The target is a SUKH-4 immunity protein from Pseudomonas: MKNMTGFDFKARFISSQPLVPPELDLCLDEFVVYEAGQVCSLAPQDAEFLVKQGLPRDAAPFLSLEAYSPSQIAHRLMVYGISEDYFPLGQNGSGDVLAIDRRSREVVYFNHDFDNARVFINSTLVLFAQCLCIFQEHLRDSTLERCLAEIKRVDSAAAVPGAMWADAVSEELC

The starting design is a 65-residue minibinder: MSESEYEQYYYAIKLSLFKIMSRANEARGEDPDDFSEDEVREKLEELLPDNEPLLEYVKKRLGLD

The two are predicted to dock like this:
């Protein structure tokens, strides 16, 4: 099964994982499975990606992802005051909602410390998935000093100062 | 075991540890990132009761020693 010109996200992401102590079951290879009915409001490319590849349940930097039901989506959007033009994907370690902007296809989060201000992450879902792989590969290999340059080559808008990826790289390097 | 392997184990544990603690905070209605050093240390000791070399490595890397 092929996605986006030979990009096999699930295989790449699982391969990017750090070694796990053999006495622990950390469940880092767990993926969220989407059904077509859950994603029919998304652009076809994004819906197809989610159905065929899924998303990791947990990913660096401290992201938690979930396949919400329609009622869970409605509830989360209402509680956080977020427009119905967004499709929630999960949250970060601070509890900020991560979402797809269905109009632009951008991946964003809503910073709860700044009145749920919309913050750009990546230009599309598939580019976000590539950056998840890139970041985890550099964590595994202890090469984070080269990480942001690689993210910039994939999605230049995602690598600006103050972006989530720039902050994540900086935090791990310090 | 090599330092590279210890460092990889550290990152795997760090991600899992903070996920577990964030979910516990949310279950209590608390901010997902609100935990003390003592809470982190206690949970880490629960995860690694029989691997003192790794436990000490992770404590040092997290600034908990």
């Amino acid at each position: 099964m092929k996605n986006m010109t030979g990009f096999d996200f699930k295989a790449r992401f699982i391969s990017s994982q750090p070694l796990v102590p053999p006495e622990l079951d950390l469940c880092l290879d767990e993926f969220v499975v989407y059904e077509a009915g859950q994603v029919c409001s998304l652009a076809p490319q994004d819906a197809e990606f989610l159905v065929k590849q899924g998303l990791p349940r947990d990913a660096a930097p401290f992201l938690s992802l979930e396949a919400y039901s329609p009622s869970q989506i409605a509830h989360r959007l209402m509680v956080y005051g977020i427009s119905e033009d967004y499709f929630p994907l999960g949250q970060n370690g601070s509890g900020d909602v991560l979402a797809i902007d269905r109009r632009s296809r951008e991946v964003v989060y809503f910073n709860h410390d700044f009145d749920n201000a919309r913050v750009f992450i990546n230009s599309t879902l598939v580019l976000f998935a590539q950056c998840l792989c890139i970041f985890q590969e550099h964590l595994r290999d202890s090469t984070l000093e080269r990480c942001l340059a690689e993210i910039k080559r994939v999605d230049s808008a995602a690598a600006v100062p103050g972006a989530m990826w720039a902050d994540a790289v900086s935090e791990e390097l310090c | 075991m090599s330092e590279s392997e210890y460092e990889q184990y550290y990152y795997a544990i760090k991600l899992s540890l903070f996920k577990i603690m964030s979910r516990a905070n949310e279950a209590r209605g608390e901010d997902p990132d609100d935990f003390s050093e003592d809470e982190v240390r206690e949970k880490l000791e629960e995860l690694l009761p029989d691997n003192e070399p790794l436990l000490e490595y992770v404590k040092k890397r997290l600034g908990l020693d």

The binder lays its first helix across a site made largely of loops. The target offers a hydrophobic stretch from P18 to L28, an aromatic ring at F62, and charged side chains at E30, R57, D58 and E172. All structures and outcomes here come from computation, and none has been measured. Each step mutates the template, meaning the best binder design so far.

## Step 1: Positions 12 and 51

Binder A12 sits against target P18 and V20, while N51, in a binder loop, hydrogen-bonds to target E23. What follows from making both more hydrophobic with A12->I and N51->L?

The design comes out far behind in the prediction. It cannot be placed reliably on the target, so there are no new contacts to read. Isoleucine may crowd a tight spot, and leucine cannot make the side-chain hydrogen bond, so either could be responsible.

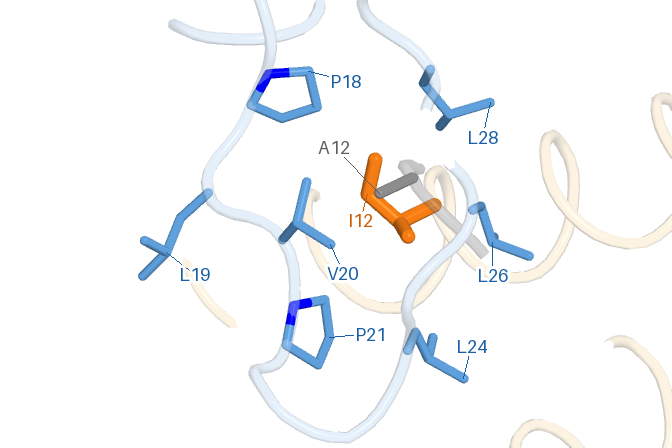
A12->I is shown with the old side chain in gray, the new one in orange, and target residues, including P18 and V20, in blue. In every panel, a dashed line is a polar contact in that particular model; some don't hold up in repeat predictions, and the text doesn't count them.

## Step 2: Position 16

S16, midway along the binder's first helix, touches target L26. How does the much larger side chain of S16->Y fare?

It gives a better predicted binder and becomes the template. Y16 still meets L26, and its ring plausibly covers the leucine more fully. Nearby, binder F18 reaches target L63, K19 hydrogen-bonds to the backbone of target C27, and R23 pairs with target E30, although binder E5 and I13 loosen their hold.

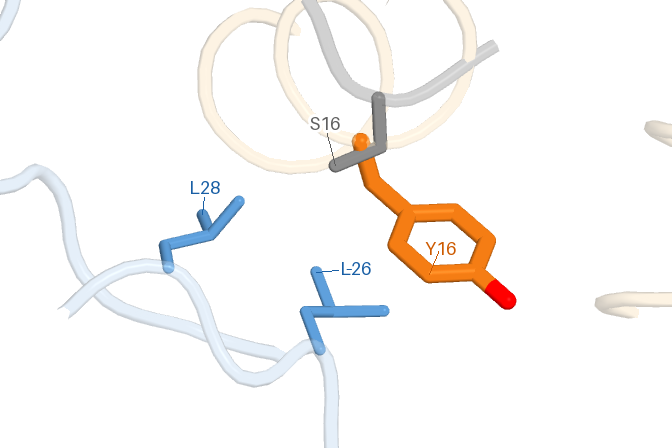
S16->Y is shown beside target L26 and L28.

## Step 3: Positions 9 and 13

Binder Y9 lies along target L19, V20 and P21, and I13, a turn later, grazes target P21 and L26. What do Y9->K and I13->V do together?

The modelled interaction gets weaker. K9 reaches the same residues as the tyrosine and V13 settles against P21, but binder Y11 and A12 lose target P18. A flexible, charged lysine may cover this hydrophobic loop less well than a ring, though the valine could also contribute.

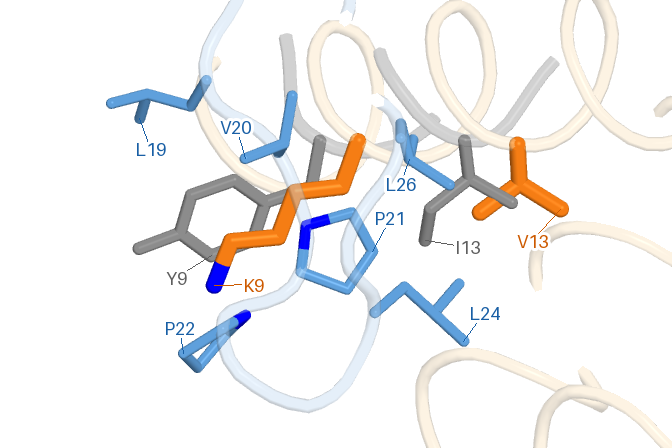
Y9->K and I13->V appear with target L19, V20, P21 and L26.

## Step 4: Positions 16 and 31

Binder Y16 rests on target L26, and the binder's loop residue D31 skims target G93, S94 and H112. Where do Y16->I and D31->A leave the design?

It falls behind the template in the prediction. I16 touches both target L26 and L28, A31 has no stable partner, and binder K19 loses its hydrogen bond to the L26 backbone. Tyrosine's shape may seat the helix better, but neither mutation is tested alone.

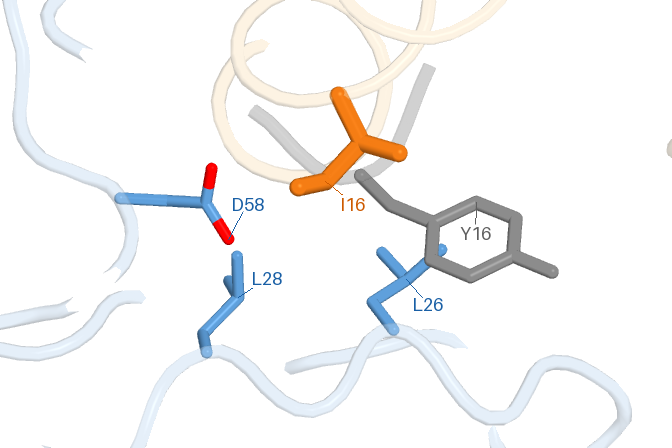
Y16->I is drawn with target L26, L28 and D58.

## Step 5: Positions 18 and 23

Binder F18 contacts target F62, L63 and G93. Further along the helix, R23 forms salt bridges with target E30 and D58 while lying against the like-charged target R57. What is the effect of F18->M with R23->Q?

The result is a poorer predicted binder. M18 retains only F62, and Q23 makes no lasting contact. Neutral glutamine cannot replace the salt bridges, which is a likely cost, and the missing ring may add to it.

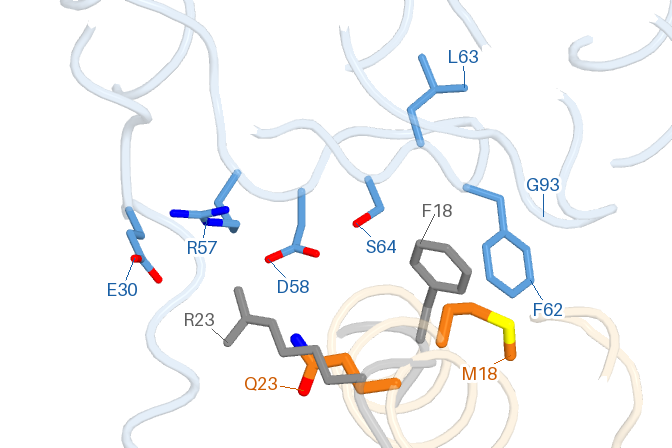
F18->M and R23->Q are shown among target E30, R57, D58, F62 and L63.

## Step 6: Positions 12 and 19

Binder A12 still adjoins target P18 and V20. Binder K19 hydrogen-bonds to the target backbone at L26 and C27 and leans on target D58. How does the site respond to A12->Y and K19->V?

The modelled interaction becomes much weaker, and no dependable bound arrangement emerges. Both designs that enlarge position 12 end this way, suggesting little room there, although each carries a second mutation.

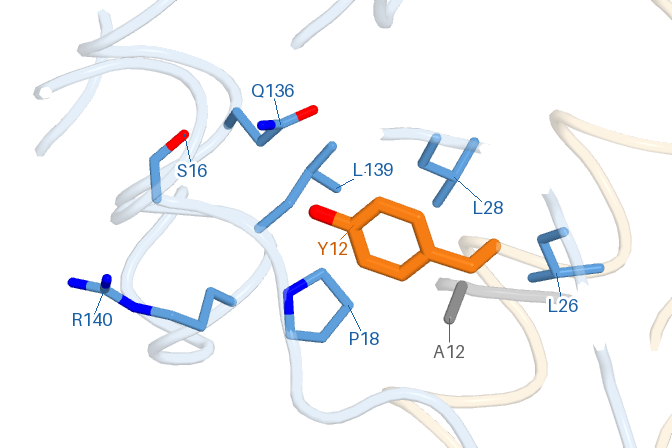
A12->Y appears with target P18, L26, L28 and L139.

## Step 7: Positions 14 and 31

K14, on the binder's first helix, forms a salt bridge with target E172, while binder D31 only brushes target G93, S94 and H112. What comes of K14->R and D31->F?

This pair comes out ahead in the prediction, and both mutations join Y16 in the template. R14 keeps the salt bridge and also lies against target F62, while F31 finds no steady partner. Binder F18 gains target S64, and binder E26 trades a hydrogen bond to target Q91 for a salt bridge with target R57. Arginine's flat, charged end could suit an acid and a ring at once, but an indirect effect of F31 remains possible.

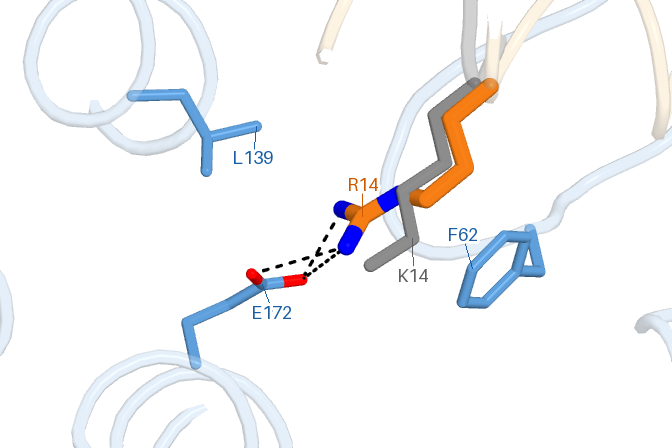
K14->R is shown with target F62, L139 and E172.

## Step 8: Positions 9 and 15

Binder Y9 covers target L19, V20 and P21, and binder L15 nestles against target L28, D58 and A59. What happens when Y9->W enlarges one side chain and L15->G removes the other?

Predicted binding stays about level, and the template is kept. W9 extends to target P22, whereas G15 hardly reaches L28. A gain from the broader ring might offset the lost leucine, or both changes might matter little.

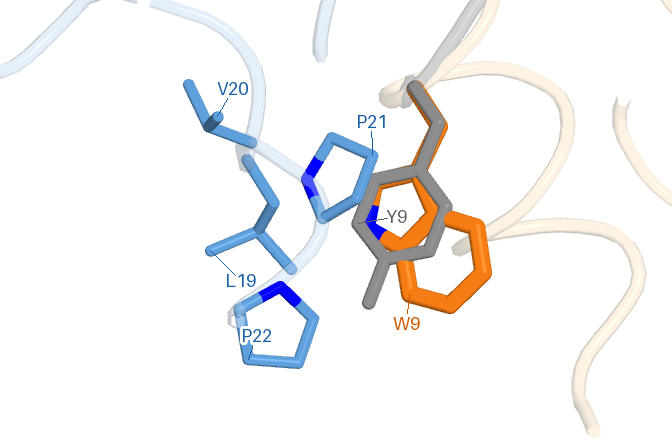
Y9->W is drawn alongside target L19, V20, P21 and P22.

## Step 9: Positions 7 and 48

E7, early in the binder's first helix, lightly touches target S142, and binder L48, in a loop, just reaches target L24. Do E7->Y and L48->M change the picture?

They make a poorer predicted binder. Y7 hydrogen-bonds to target E172, and M48 remains at the fringe of L24. Binder Y11 shifts from target P18 to A60, and binder L15 loses target D58, yet other hydrogen bonds appear. These mixed changes do not clearly explain the decline.

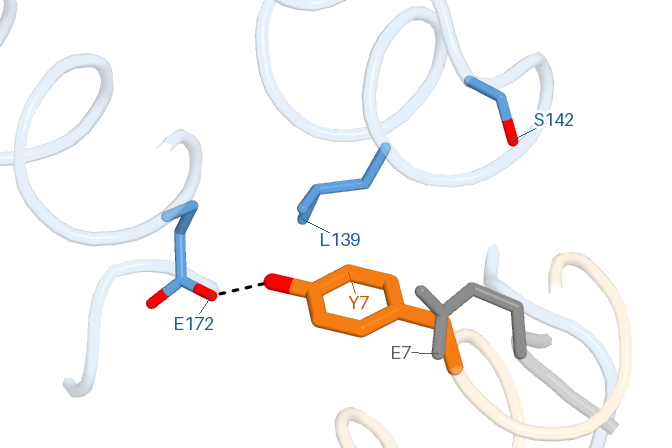
E7->Y appears with target L139, S142 and E172.

## Step 10: Positions 14 and 23

Binder R14 engages target F62 and E172, while binder R23 bridges target E30 and D58. How do R14->G and R23->K compare with the two arginines?

The prediction puts this design far behind. G14 loses the salt bridge and scarcely meets F62, and K23 holds no stable contact despite keeping its positive charge. Losing charge pairs at both places probably accounts for the large drop, though their shares cannot be separated.

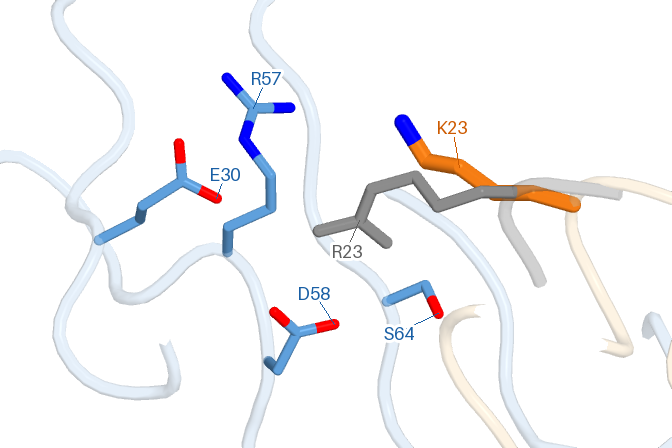
R23->K is shown near target E30, R57 and D58.

## Step 11: Position 19

Binder K19 donates hydrogen bonds to the backbone of target L26 and C27 and touches target D58. What does trimming it with K19->A do?

The modelled interaction is essentially unchanged, and the template keeps its lysine. A19 still touches D58 but forms neither hydrogen bond, and binder R23 loses target E30. Those links seem dispensable here, or are balanced by new ones, such as binder E26 with target Q91 and binder F31 with target H112. This tolerance also points toward A12->Y as the main problem in step 6.

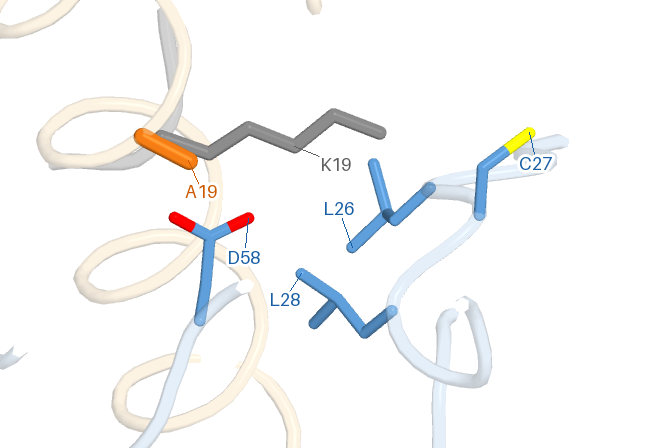
K19->A is drawn with target L26, C27 and D58.

## Step 12: Position 18

Binder F18 now spans target F62, L63, S64 and G93. How does the smaller, more polar ring of F18->H perform?

It roughly ties with the template in the prediction and is not adopted. H18 keeps only F62, while binder A12 and L15 pick up target P18. The wider reach of phenylalanine therefore looks optional, which hints that R23->Q is the costlier mutation in step 5.

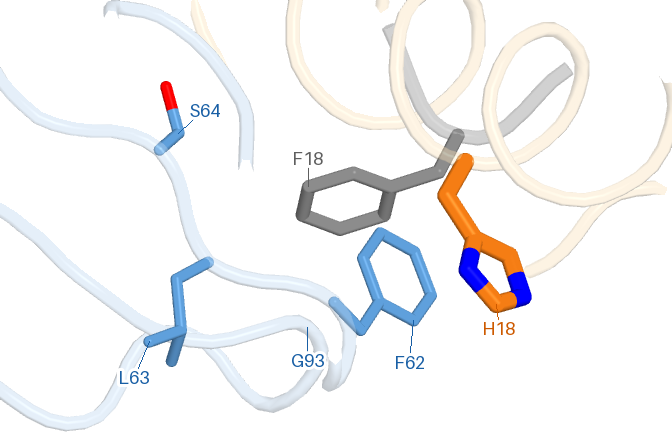
F18->H appears beside target F62, L63, S64 and G93.

## Step 13: Positions 8 and 13

Binder Q8 fits against target P18, L19 and R140 and hydrogen-bonds to the L19 backbone. Binder I13 has only glancing contact with target P21 and L26. What results from Q8->L and I13->V?

The design is a far poorer predicted binder. L8 touches only L19, without the hydrogen bond, and V13 remains marginal. The glutamine amide probably pins this end of the helix to the target loop in a way leucine cannot. However, I13->V is also present in step 3, so it may share the responsibility.

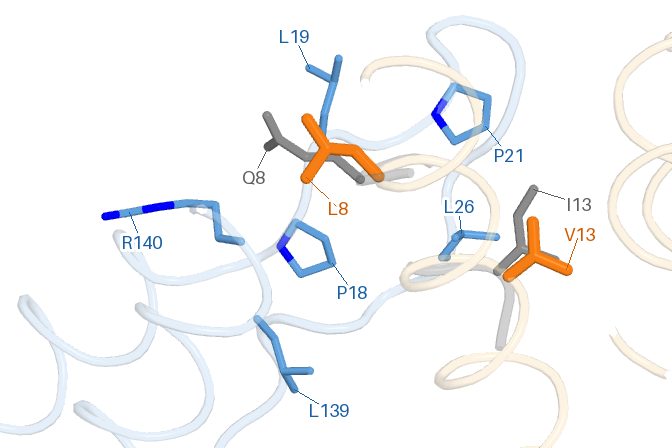
Q8->L and I13->V are shown with target P18, L19, P21, L26 and R140.

## Step 14: Position 47

L47, on the binder's second helix, meets target L24 and L26. Does L47->M make a difference?

The prediction hardly moves, so leucine stays. M47 holds only L24, which binder I13 and L48 now also contact. This hydrophobic patch appears to accommodate either side chain through small rearrangements.

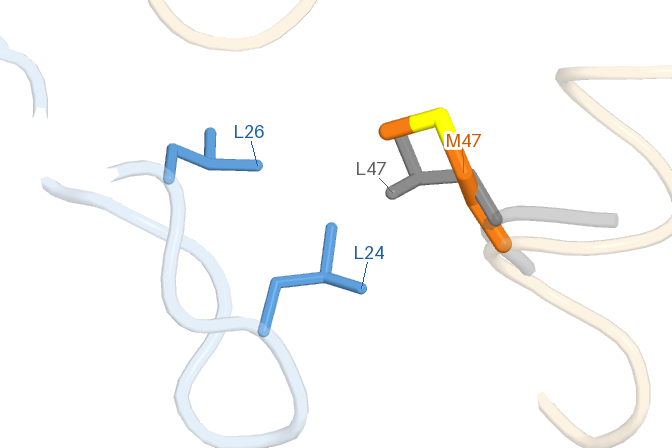
L47->M is drawn next to target L24 and L26.

## Step 15: Position 23

Binder R23 lies along target R57 while pairing with target E30 and D58. What happens when R23->Y puts a ring there?

The modelled interaction weakens. Y23 preserves the R57 contact and removes the clash of like charges, but forfeits both salt bridges. Binder K19 takes up target E30, evidently without making up the difference. Since this mutation stands alone, it is the clearest sign that arginine matters here, most likely through its pairing with the acids.

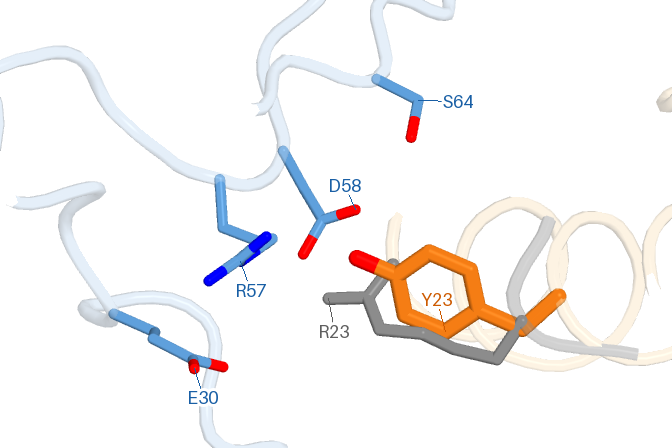
R23->Y appears among target E30, R57, D58 and S64.

## Step 16: Position 26

E26, late in the binder's first helix, forms a salt bridge with target R57 but sits near the negative target E66. What does neutralizing it with E26->Q bring?

The two designs are about equal as predicted binders, and the template stands. Q26 hydrogen-bonds to target R57 and S64. The lost attraction is plausibly balanced by these bonds and by relief from repulsion.

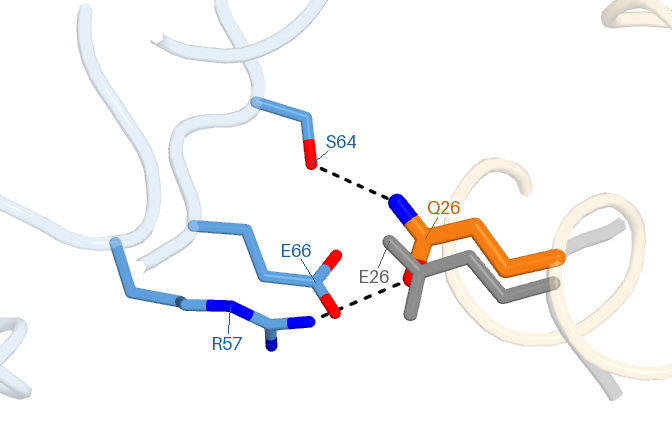
E26->Q is shown with target R57, S64 and E66.

## The resulting design

The best design is the template from step 7, which carries S16->Y, K14->R and D31->F and is a far better predicted binder than the start: MSESEYEQYYYAIRLYLFKIMSRANEARGEFPDDFSEDEVREKLEELLPDNEPLLEYVKKRLGLD

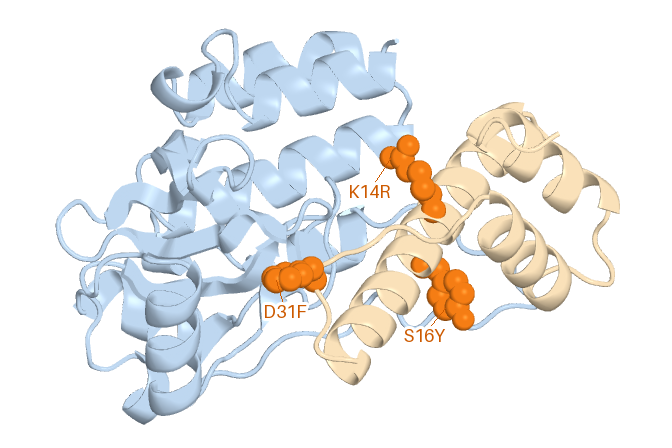
The whole final complex shows the target in pale blue and the binder in pale orange, with binder R14, Y16 and F31 as orange spheres.

The predictions favor a binder whose first helix covers the target's hydrophobic loop and adds well-placed polar anchors. Along that loop, they favor tyrosine at binder position 16 against target L26, a gain shown by a single mutation. Paired mutations suggest keeping glutamine at 8 for the target L19 backbone, an aromatic ring at 9, and a small residue at 12. In the charged regions, they favor arginine at 23 for target E30 and D58, and probably arginine at 14 for target E172 and F62. Binder F31 has no established role of its own.

There is latitude elsewhere on the binder, since histidine at 18, alanine at 19, glutamine at 26 and methionine at 47 each leave predicted binding about the same. The changes the predictions argue against are bulk at 12, loss of the amide at 8, removal of the side chain at 14, and replacement of arginine at 23, perhaps even by lysine.